Designing an antibody against a nuclear transport factor 2 family protein

A helix-borne tyrosine, contacted by several antibody side chains, is the landmark of this site on a nuclear transport factor 2 family protein from unclassified Chitinophagaceae. Nearby strands present methionines and acidic residues.

Target sequence: MHGLTPTYSASFVMDSAKNTETVLALWQEWKSGDLSKSRSHFADSMAFFLADGSSMMGPTDTLMKGMQAYRGSFTKMEKCWKQFCCVKCTDKNENWVAVWGNEIETNQAGEVDTISLQETWRFNKEGKVNMMFQALRKGVPLLRRVNKLNTEF

Starting antibody Fv: VH: QVQLQESGPGLVKPSETLSLTCTVSGGSVTSRYRSWGWIRQPPGKGLEWIGSIIGGRSTFYNPSLKSRVTISVDTSKNQFSLKMNSMTAADTAVYYCARLSMFGGVFLFSNSKSDGDYWGQGTLVTVSS VL: QSALTQPPSVSGAPGQRVAISCTGSSANIGAYNYVHWYQQLPRTAPKLLIYGNSKRPSGVPDRFSGSQSGTSASLVITGLQPEDEADYFCQSVDYDESSPVFGTGTKVTVL

Computed backbone of the complex, before any changes:
């Protein structure tokens, strides 16, 4: 091992499905447009690192008001997940969920945008989400090819 | 560095439509979570937010003005624009374009010192017959 | 109407401390929204002075400080300088309308 020391020990184990269920609920609540149930999943403070390089940090109650307002600017929302990975970092006592999926957004003017999302969600020792990293790409990957590579053709 | 410049007429007749354009350099009007907005200031008075656009698609308007305001983008020119119908003398003000905090200016949170708001120099619009 | 209330003016001699109050309601500052402050020099655009209640952008002197408590916020200028003579506006977000709301503005006069 020469020249690189990671911030994390790279000691990860499989995690239970509970945290994955939380991220699925967050995605379903985003899709539905009512984020009132989402609050209970978050710690009291959050950090969002968004795909365009912007970030938001602060009290969750305040950040969620902005998220609810932004979500409300879309008249239709379709969101479909493809794959999850959940792990626990044993030396940091942190649980992580990575999710891949697509989002189709229709704004008030009827314009449609389709994006491919990758999000990584961090859970603290109390089982609350306290951080999220987002990446996106324009367009939608071919779901059928991705599924065949991951399962079988 | 982000720079913003307003352009448009300085004089508008009552009942007509104001059309202003903001030209942006050093940033993209379609950057997904960046908020671009219009604010006005009547002479000697305070600031009033008119509306914002996030990512070139999501618009937010001041409820008292929303029936007569439209904000749009021209991606090819990296511009965003304001149209305000049915102008009256009460609409005489300096009009600013700005890069505001996220979500149409609903909230601003940053732990980074690199994210300040950026304002154009302002353009006076007088509504007079 | 949900404008934030500020005193119309405050004054101080060079080197003195002045404070500017910003009073809101449970629908804005009291809903735990962050308060921002803008400085507007004569005939110029507003410039962000304080964000997130108390944080200073790069280039803002440490004699400017902000705080928030309950439904109110405060901007304090210590070591008042002649170039601090300007209009100062607080800004919050109206929680019910999901929109920016500005204060009525305070003119700071340096004696």
């Amino acid at each position: 091992m020469h020249g690189l020391t990671p911030t994390y020990s790279a000691s990860f184990v499989m995690d239970s499905a509970k945290n994955t269920e939380t991220v699925l609920a967050l995605w379903q609540e985003w899709k539905s447009g009512d984020l009132s149930k989402s609050r209970s999943h978050f710690a009291d403070s959050m950090a969002f690192f968004l795909a365009d390089g912007s970030s938001m940090m602060g009290p969750t109650d305040t950040l969620m008001k902005g998220m609810q307002a932004y979500r409300g600017s879309f008249t239709k929302m379709e969101k479909c997940w493809k794959q999850f990975c959940c792990v626990k970092c044993t030396d940091k006592n942190e649980n992580w969920v990575a999710v891949w999926g697509n989002e189709i957004e229709t704004n008030q003017a009827g314009e449609v945008d389709t994006i491919s999302l990758q999000e990584t969600w961090r859970f603290n020792k109390e089982g609350k989400v306290n951080m999220m990293f987002q990446a996106l790409r324009k367009g939608v990957p071919l779901l059928r090819r991705v599924n065949k590579l991951n399962t079988e053709f | 560095q982000v720079q913003l410049q307003e352009s448009g007429p300085g004089l508008v007749k009552p009942s007509e439509t104001l059309s202003l354009t903001c030209t942006v350099s050093g940033g993209s009007v379609t950057s997904r979570y960046r908020s671009w907005g219009w604010i006005r200031q009547p002479p000697g008075k305070g600031l009033e937010w008119i509306g914002s656009i996030i990512g070139g698609r999501s618009t937010f308007y001041n409820p008292s003005l929303k029936s007569r305001v439209t904000i749009s983008v021209d991606t090819s020119k990296n511009q965003f624009s304001l149209k305000m119908n049915s102008m009256t003398a009460a609409d005489t003000a300096v009009y600013y374009c700005a890069r505001l905090s996220m979500f149409g200016g609903v909230f601003l949170f940053s732990n980074s010192k690199s994210d300040g708001d950026y304002w154009g120099q302002g353009t006076l619009v007088t509504v007079s017959s | 109407q949900s404008a934030l209330t500020q005193p119309p003016s405050v004054s101080g001699a060079p080197g003195q401390r002045v404070a500017i109050s910003c009073t809101g309601s449970s629908a804005n500052i009291g809903a735990y929204n962050y308060v921002h402050w803008y400085q507007q020099l004569p005939r110029t655009a507003p410039k962000l002075l304080i964000y997130g209640n108390s944080k200073r952008p790069s280039g803002v002197p440490d004699r400017f400080s902000g705080s928030q408590s309950g439904t109110s916020a405060s901007l304090v200028i210590t070591g008042l300088q002649p170039e601090d003579e300007a209009d100062y506006f607080c800004q919050s977000v109206d929680y019910d309308e999901s929109s920016p709301v500005f204060g009525t503005g305070t003119k700071v006069t340096v004696l």

All structures and binding changes here are computed predictions, unchecked by experiment. Antibody residues are marked heavy or light and numbered sequentially along each chain. Each round mutates the baseline, the best design so far.

Round 1. Problem: Heavy Tyr33 in CDR-H1 rests against target Leu50, Asp52, Tyr70 and Gln134, with a hydrogen bond to Gln134 and a backbone one to Asp52. What comes of mutating heavy tyrosine 33 to tryptophan? Solution: The mutation is predicted to diminish binding greatly and is dropped. No reliable pose emerges. The larger indole may not fit, and it lacks tyrosine's hydroxyl.

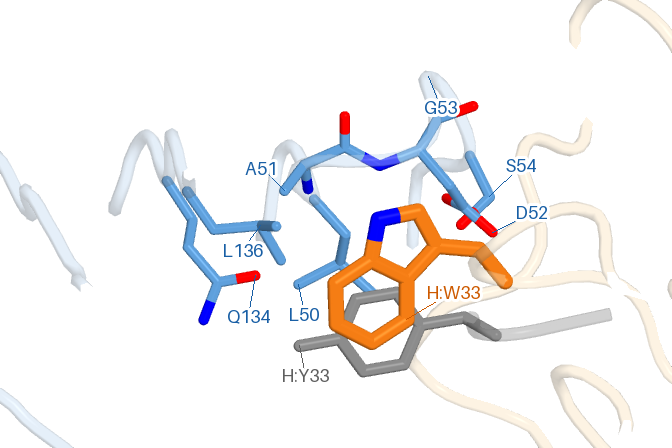
Heavy tyrosine 33 (gray) to tryptophan (orange), overlaid on the baseline pose, with target residues including Leu50, Asp52 and Gln134 in blue. In every panel, a dashed line is a polar contact in that particular model; a bond that most other predictions lack is treated as absent in the text.

Round 2. Problem: Heavy Ser58 in CDR-H2 hydrogen-bonds to target Ser73. How does heavy serine 58 to isoleucine fare? Solution: It is far inferior by the score, so serine stays. The complex cannot be modelled with confidence, but isoleucine's side chain cannot hydrogen-bond, a plausible cost.

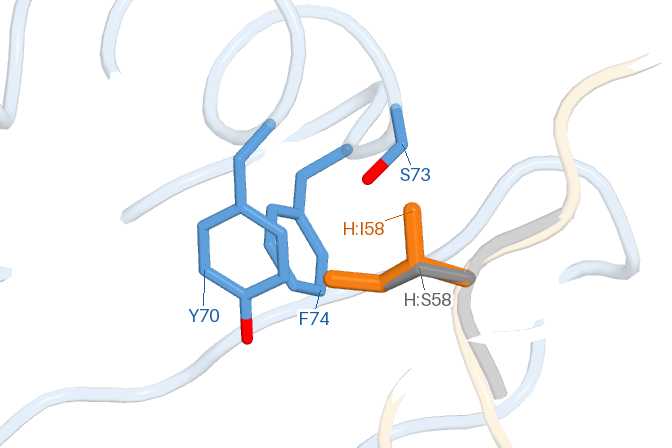
Heavy serine 58 to isoleucine, overlaid on the baseline pose beside target Tyr70, Ser73 and Phe74.

Round 3. Problem: Heavy Tyr33 bonds to target Asp52 and Gln134, heavy Phe109 in CDR-H3 lies against target Met57 and Leu63, and light Ser98 in CDR-L3 grazes target Ala69. What follows from heavy tyrosine 33 to asparagine, heavy phenylalanine 109 to arginine and light serine 98 to threonine? Solution: Predicted binding diminishes sharply, and the baseline stands. The pose is uncertain. Losing both aromatic rings probably removes packing, though no single mutation can be blamed.

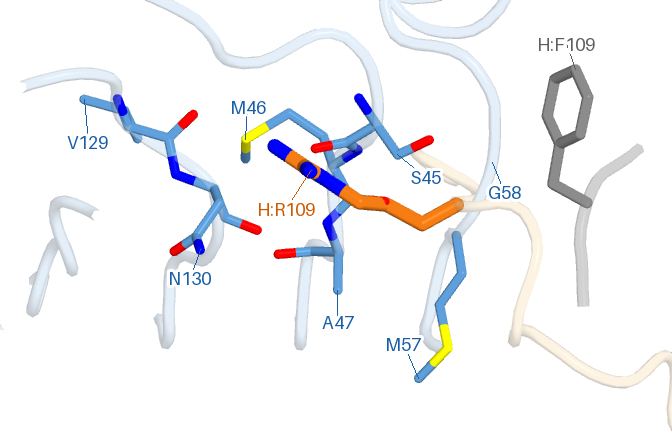
Heavy phenylalanine 109 to arginine, overlaid on the baseline pose near target Ala47, Met57 and Gly58.

Round 4. Problem: Heavy Arg57 in CDR-H2 forms salt bridges with target Glu105 and Asp113 and a backbone hydrogen bond to Asn107. What does heavy arginine 57 to threonine do? Solution: By the score it is far inferior, and arginine remains. There is no trustworthy pose, but short, neutral threonine presumably leaves the acidic pair without a partner.

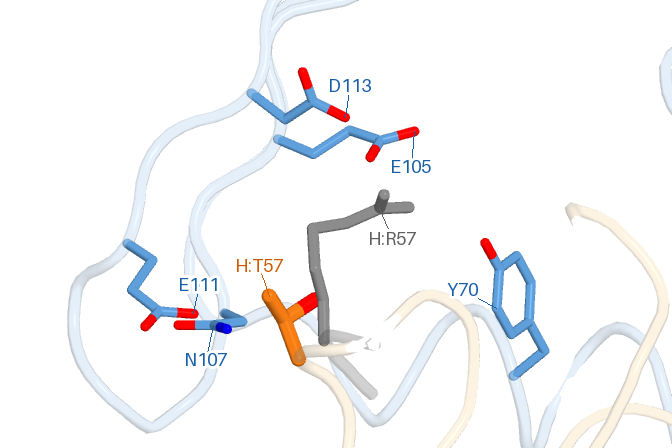
Heavy arginine 57 to threonine, overlaid on the baseline pose with target Glu105, Asn107 and Asp113.

Round 5. Problem: Light Ser98 only brushes target Ala69. What happens with light serine 98 to asparagine? Solution: This is predicted to boost binding and becomes the baseline. Asparagine touches target Ala69 just as faintly, so the contacts do not explain the gain.

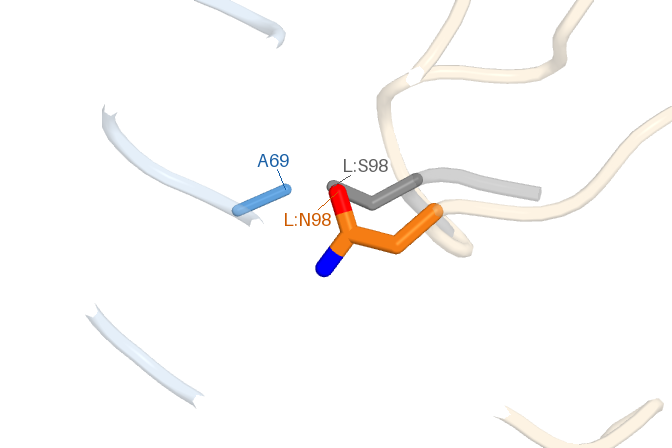
Light serine 98 to asparagine, beside target Ala69.

Round 6. Problem: Heavy Ile54 in CDR-H2 leans on target Tyr70, light Tyr95 in CDR-L3 meets target Lys65, and heavy Phe107 in CDR-H3 now has no lasting contact. What of heavy isoleucine 54 to aspartate, heavy phenylalanine 107 to tryptophan and light tyrosine 95 to tryptophan together? Solution: The set is far inferior by the score and is discarded. Heavy Asp54 merely skims target Ser73, heavy Trp107 finds no steady partner, and light Trp95 covers target Thr62 and Lys65. Heavy Arg34 gains a salt bridge to target Asp52, but heavy Tyr33 and light Tyr32 lose their backbone hydrogen bonds, and heavy Phe60 leaves target Ser73. Putting a charge in place of nonpolar packing on target Tyr70 may contribute.

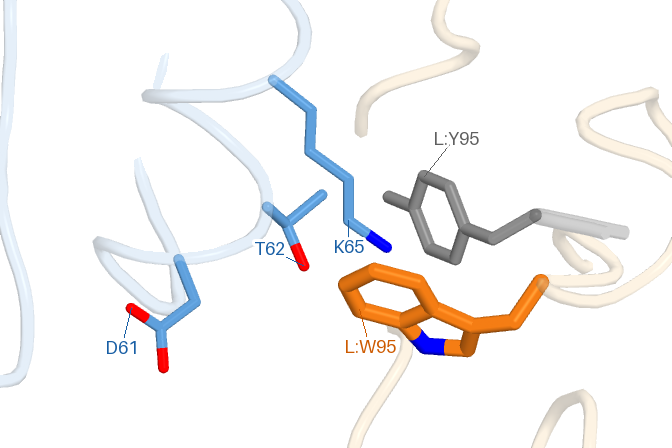
Light tyrosine 95 to tryptophan near target Asp61, Thr62 and Lys65, with the baseline overlaid on the new pose.

Round 7. Problem: Heavy Phe103 in CDR-H3 nestles against target Met56, Gly66 and Tyr70. How does heavy phenylalanine 103 to proline compare? Solution: It is predicted to diminish binding and is not kept. Proline scarcely reaches target Gly66. Heavy Arg57 gains packing on target Asn107, but heavy Ser31, heavy Phe109 and light Tyr32 lose contacts. Proline probably leaves the ring's space empty and may reshape the loop.

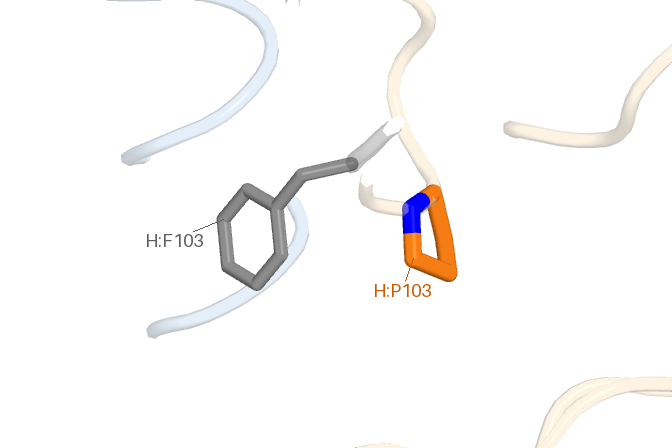
Heavy phenylalanine 103 to proline, with the baseline overlaid on the new pose and no target residue near enough to draw.

Round 8. Problem: Heavy Gly104 in CDR-H3 makes glancing contact with target Gly66. What results from heavy glycine 104 to leucine? Solution: Superior by the score, this becomes the baseline. Leucine lies across target Gly66, Ala69 and Tyr70, while heavy Leu108 now meets target Ser54 and light Tyr34 meets target Thr62. The helix's small glycine and alanine likely leave a hollow that leucine fills.

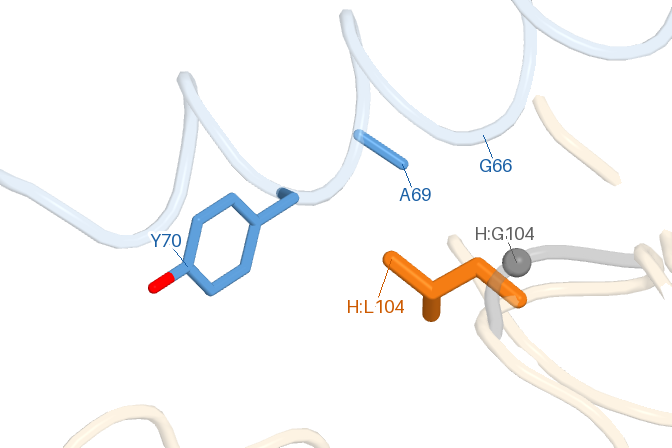
Heavy glycine 104 to leucine, with target Gly66, Ala69 and Tyr70.

Round 9. Problem: Heavy Ser31 in CDR-H1 hydrogen-bonds to target Asp52. In CDR-H3, heavy Leu108 touches target Ser54, and heavy Phe109 rests on target Met57 while pairing backbones with Ser55. What comes of heavy serine 31 to histidine, heavy leucine 108 to histidine and heavy phenylalanine 109 to tyrosine? Solution: Together they are predicted to diminish binding greatly, and none is retained. No dependable pose is found. Added bulk or polarity may spoil the fit along this strand and its adjoining loop, but the effects cannot be separated.

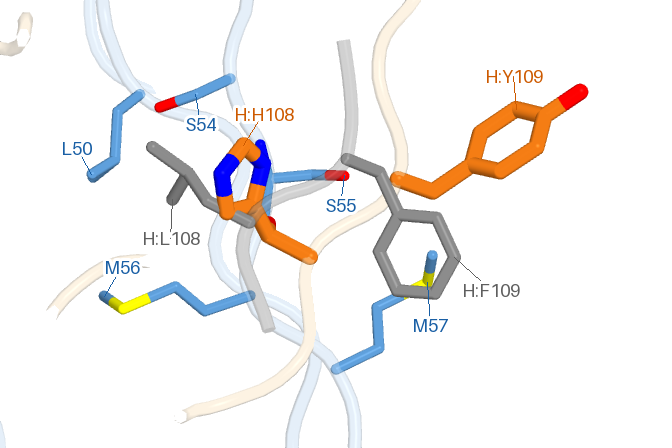
Heavy leucine 108 to histidine and phenylalanine 109 to tyrosine, near target Ser54, Ser55 and Met57.

Round 10. Problem: Heavy Phe103 now sits among target Met56, Met67 and Tyr70. What does heavy phenylalanine 103 to tyrosine bring? Solution: The variant is far inferior by the score, so phenylalanine stays. Tyrosine only grazes target Asp52, Ser54 and Met56. Heavy Leu104 loses target Gly66, and the recently gained contacts of heavy Leu108 and light Tyr34 disappear. This nonpolar niche seems to accommodate a hydroxyl poorly.

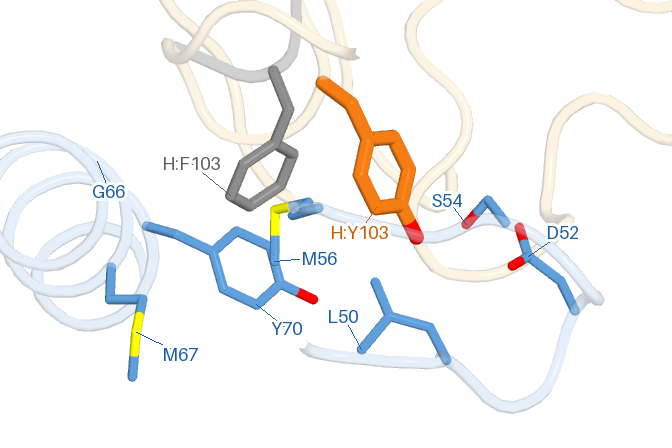
Heavy phenylalanine 103 to tyrosine, with target Asp52, Met56, Met67 and Tyr70.

Round 11. Problem: Heavy Tyr33 still contacts target Leu50, Asp52 and Tyr70 and keeps its hydrogen bonds. How does heavy tyrosine 33 to methionine fare? Solution: Modelled binding diminishes steeply, leaving the baseline unchanged. The antibody cannot be placed reliably. Since tryptophan also fares badly, the position probably needs tyrosine's particular shape and hydroxyl.

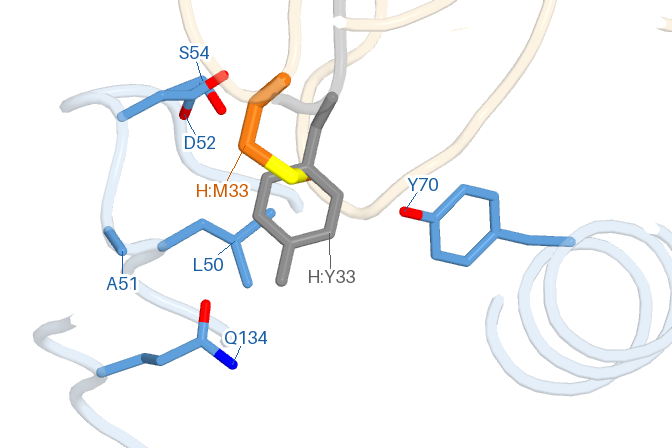
Heavy tyrosine 33 to methionine, overlaid on the baseline pose with target Leu50, Asp52, Tyr70 and Gln134.

Round 12. Problem: Heavy Phe107 now brushes target Ser55 and Met56. What does heavy phenylalanine 107 to tryptophan do alone? Solution: It is inferior by the score and is set aside. Tryptophan holds no consistent target contact, and losing such faint contacts does not clearly explain the decline.

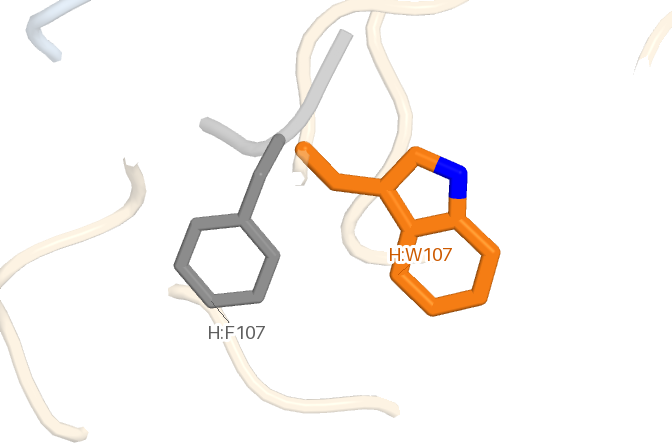
Heavy phenylalanine 107 to tryptophan, with no target residue near enough to draw.

Round 13. Problem: Heavy Ser58 now touches target Tyr70 as well as bonding to Ser73. What follows from heavy serine 58 to aspartate? Solution: It is predicted to diminish binding severely, and the baseline holds. The pose is unresolved. Aspartate can accept hydrogen bonds, but its charge may be costly to bury against a target with acidic residues nearby.

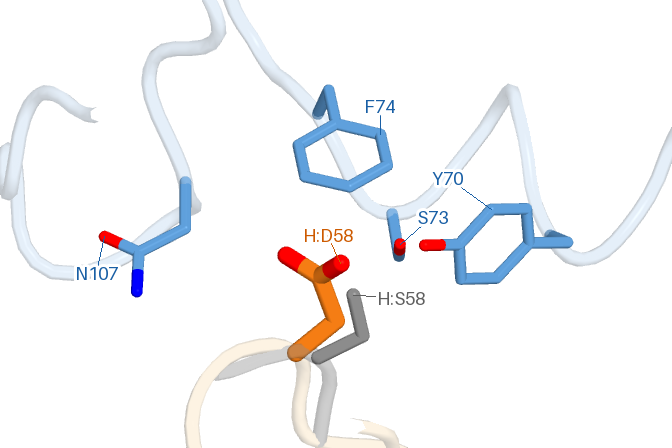
Heavy serine 58 to aspartate, overlaid on the baseline pose with target Tyr70, Ser73 and Phe74.

Round 14. Problem: Heavy Ser58 contacts target Tyr70 and Ser73, heavy Val106 in CDR-H3 presses on target Met56, Thr62 and Leu63, and light Ala31 in CDR-L1 has no stable partner. What of heavy serine 58 to asparagine, heavy valine 106 to isoleucine and light alanine 31 to aspartate? Solution: The combination is predicted to boost binding, and all three are kept. Heavy Asn58 bonds to target Ser73 and reaches Phe74, while heavy Ile106 keeps valine's partners. Light Asp31 makes a salt bridge and a backbone hydrogen bond with target Lys65. Heavy Phe109 adds packing on target Ser55, and light Tyr95 on target Ala69. Charge pairing and a snugger fit may both help, though no mutation is tested alone.

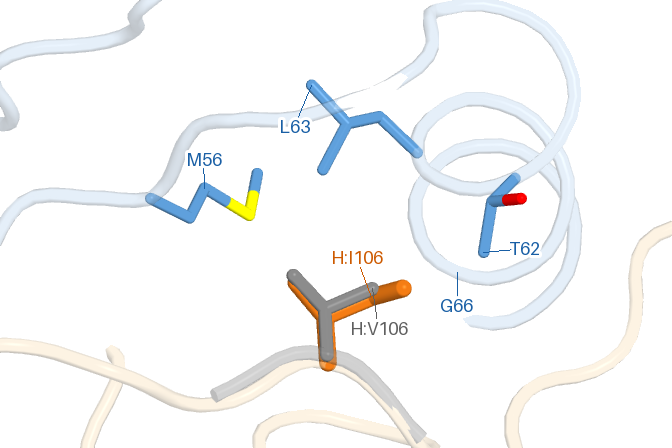
Heavy valine 106 to isoleucine, with target Met56, Thr62, Leu63 and Gly66.

The best design carries heavy Asn58, Leu104 and Ile106 with light Asp31 and Asn98. It is far superior to the start by the score, and its interface is confidently predicted.

Final sequence: VH: QVQLQESGPGLVKPSETLSLTCTVSGGSVTSRYRSWGWIRQPPGKGLEWIGSIIGGRNTFYNPSLKSRVTISVDTSKNQFSLKMNSMTAADTAVYYCARLSMFLGIFLFSNSKSDGDYWGQGTLVTVSS VL: QSALTQPPSVSGAPGQRVAISCTGSSANIGDYNYVHWYQQLPRTAPKLLIYGNSKRPSGVPDRFSGSQSGTSASLVITGLQPEDEADYFCQSVDYDENSPVFGTGTKVTVL

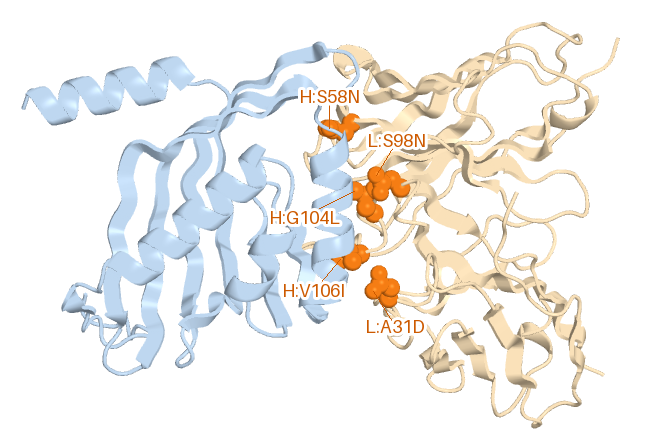
The final complex, with the target pale blue, the antibody pale orange and the mutated side chains as orange spheres.

The predictions favor a nonpolar core around target Tyr70 and Met56: heavy Ile54, a plain phenyl ring at heavy 103, and aliphatic side chains at heavy 104 and 106. Heavy Leu108 and Phe109 extend this packing along the strand. Around the core, they favor tyrosine at heavy 33 for target Asp52 and Gln134, arginine at heavy 57 for the acidic patch, and a neutral hydrogen-bonding residue at heavy 58 for target Ser73. Asparagine is preferred at light 98, while an acid at light 31 facing target Lys65 has support only in combination. They disfavor replacing heavy Tyr33 or Arg57, isoleucine or aspartate at heavy 58, proline or tyrosine at heavy 103, and tryptophan at heavy 107.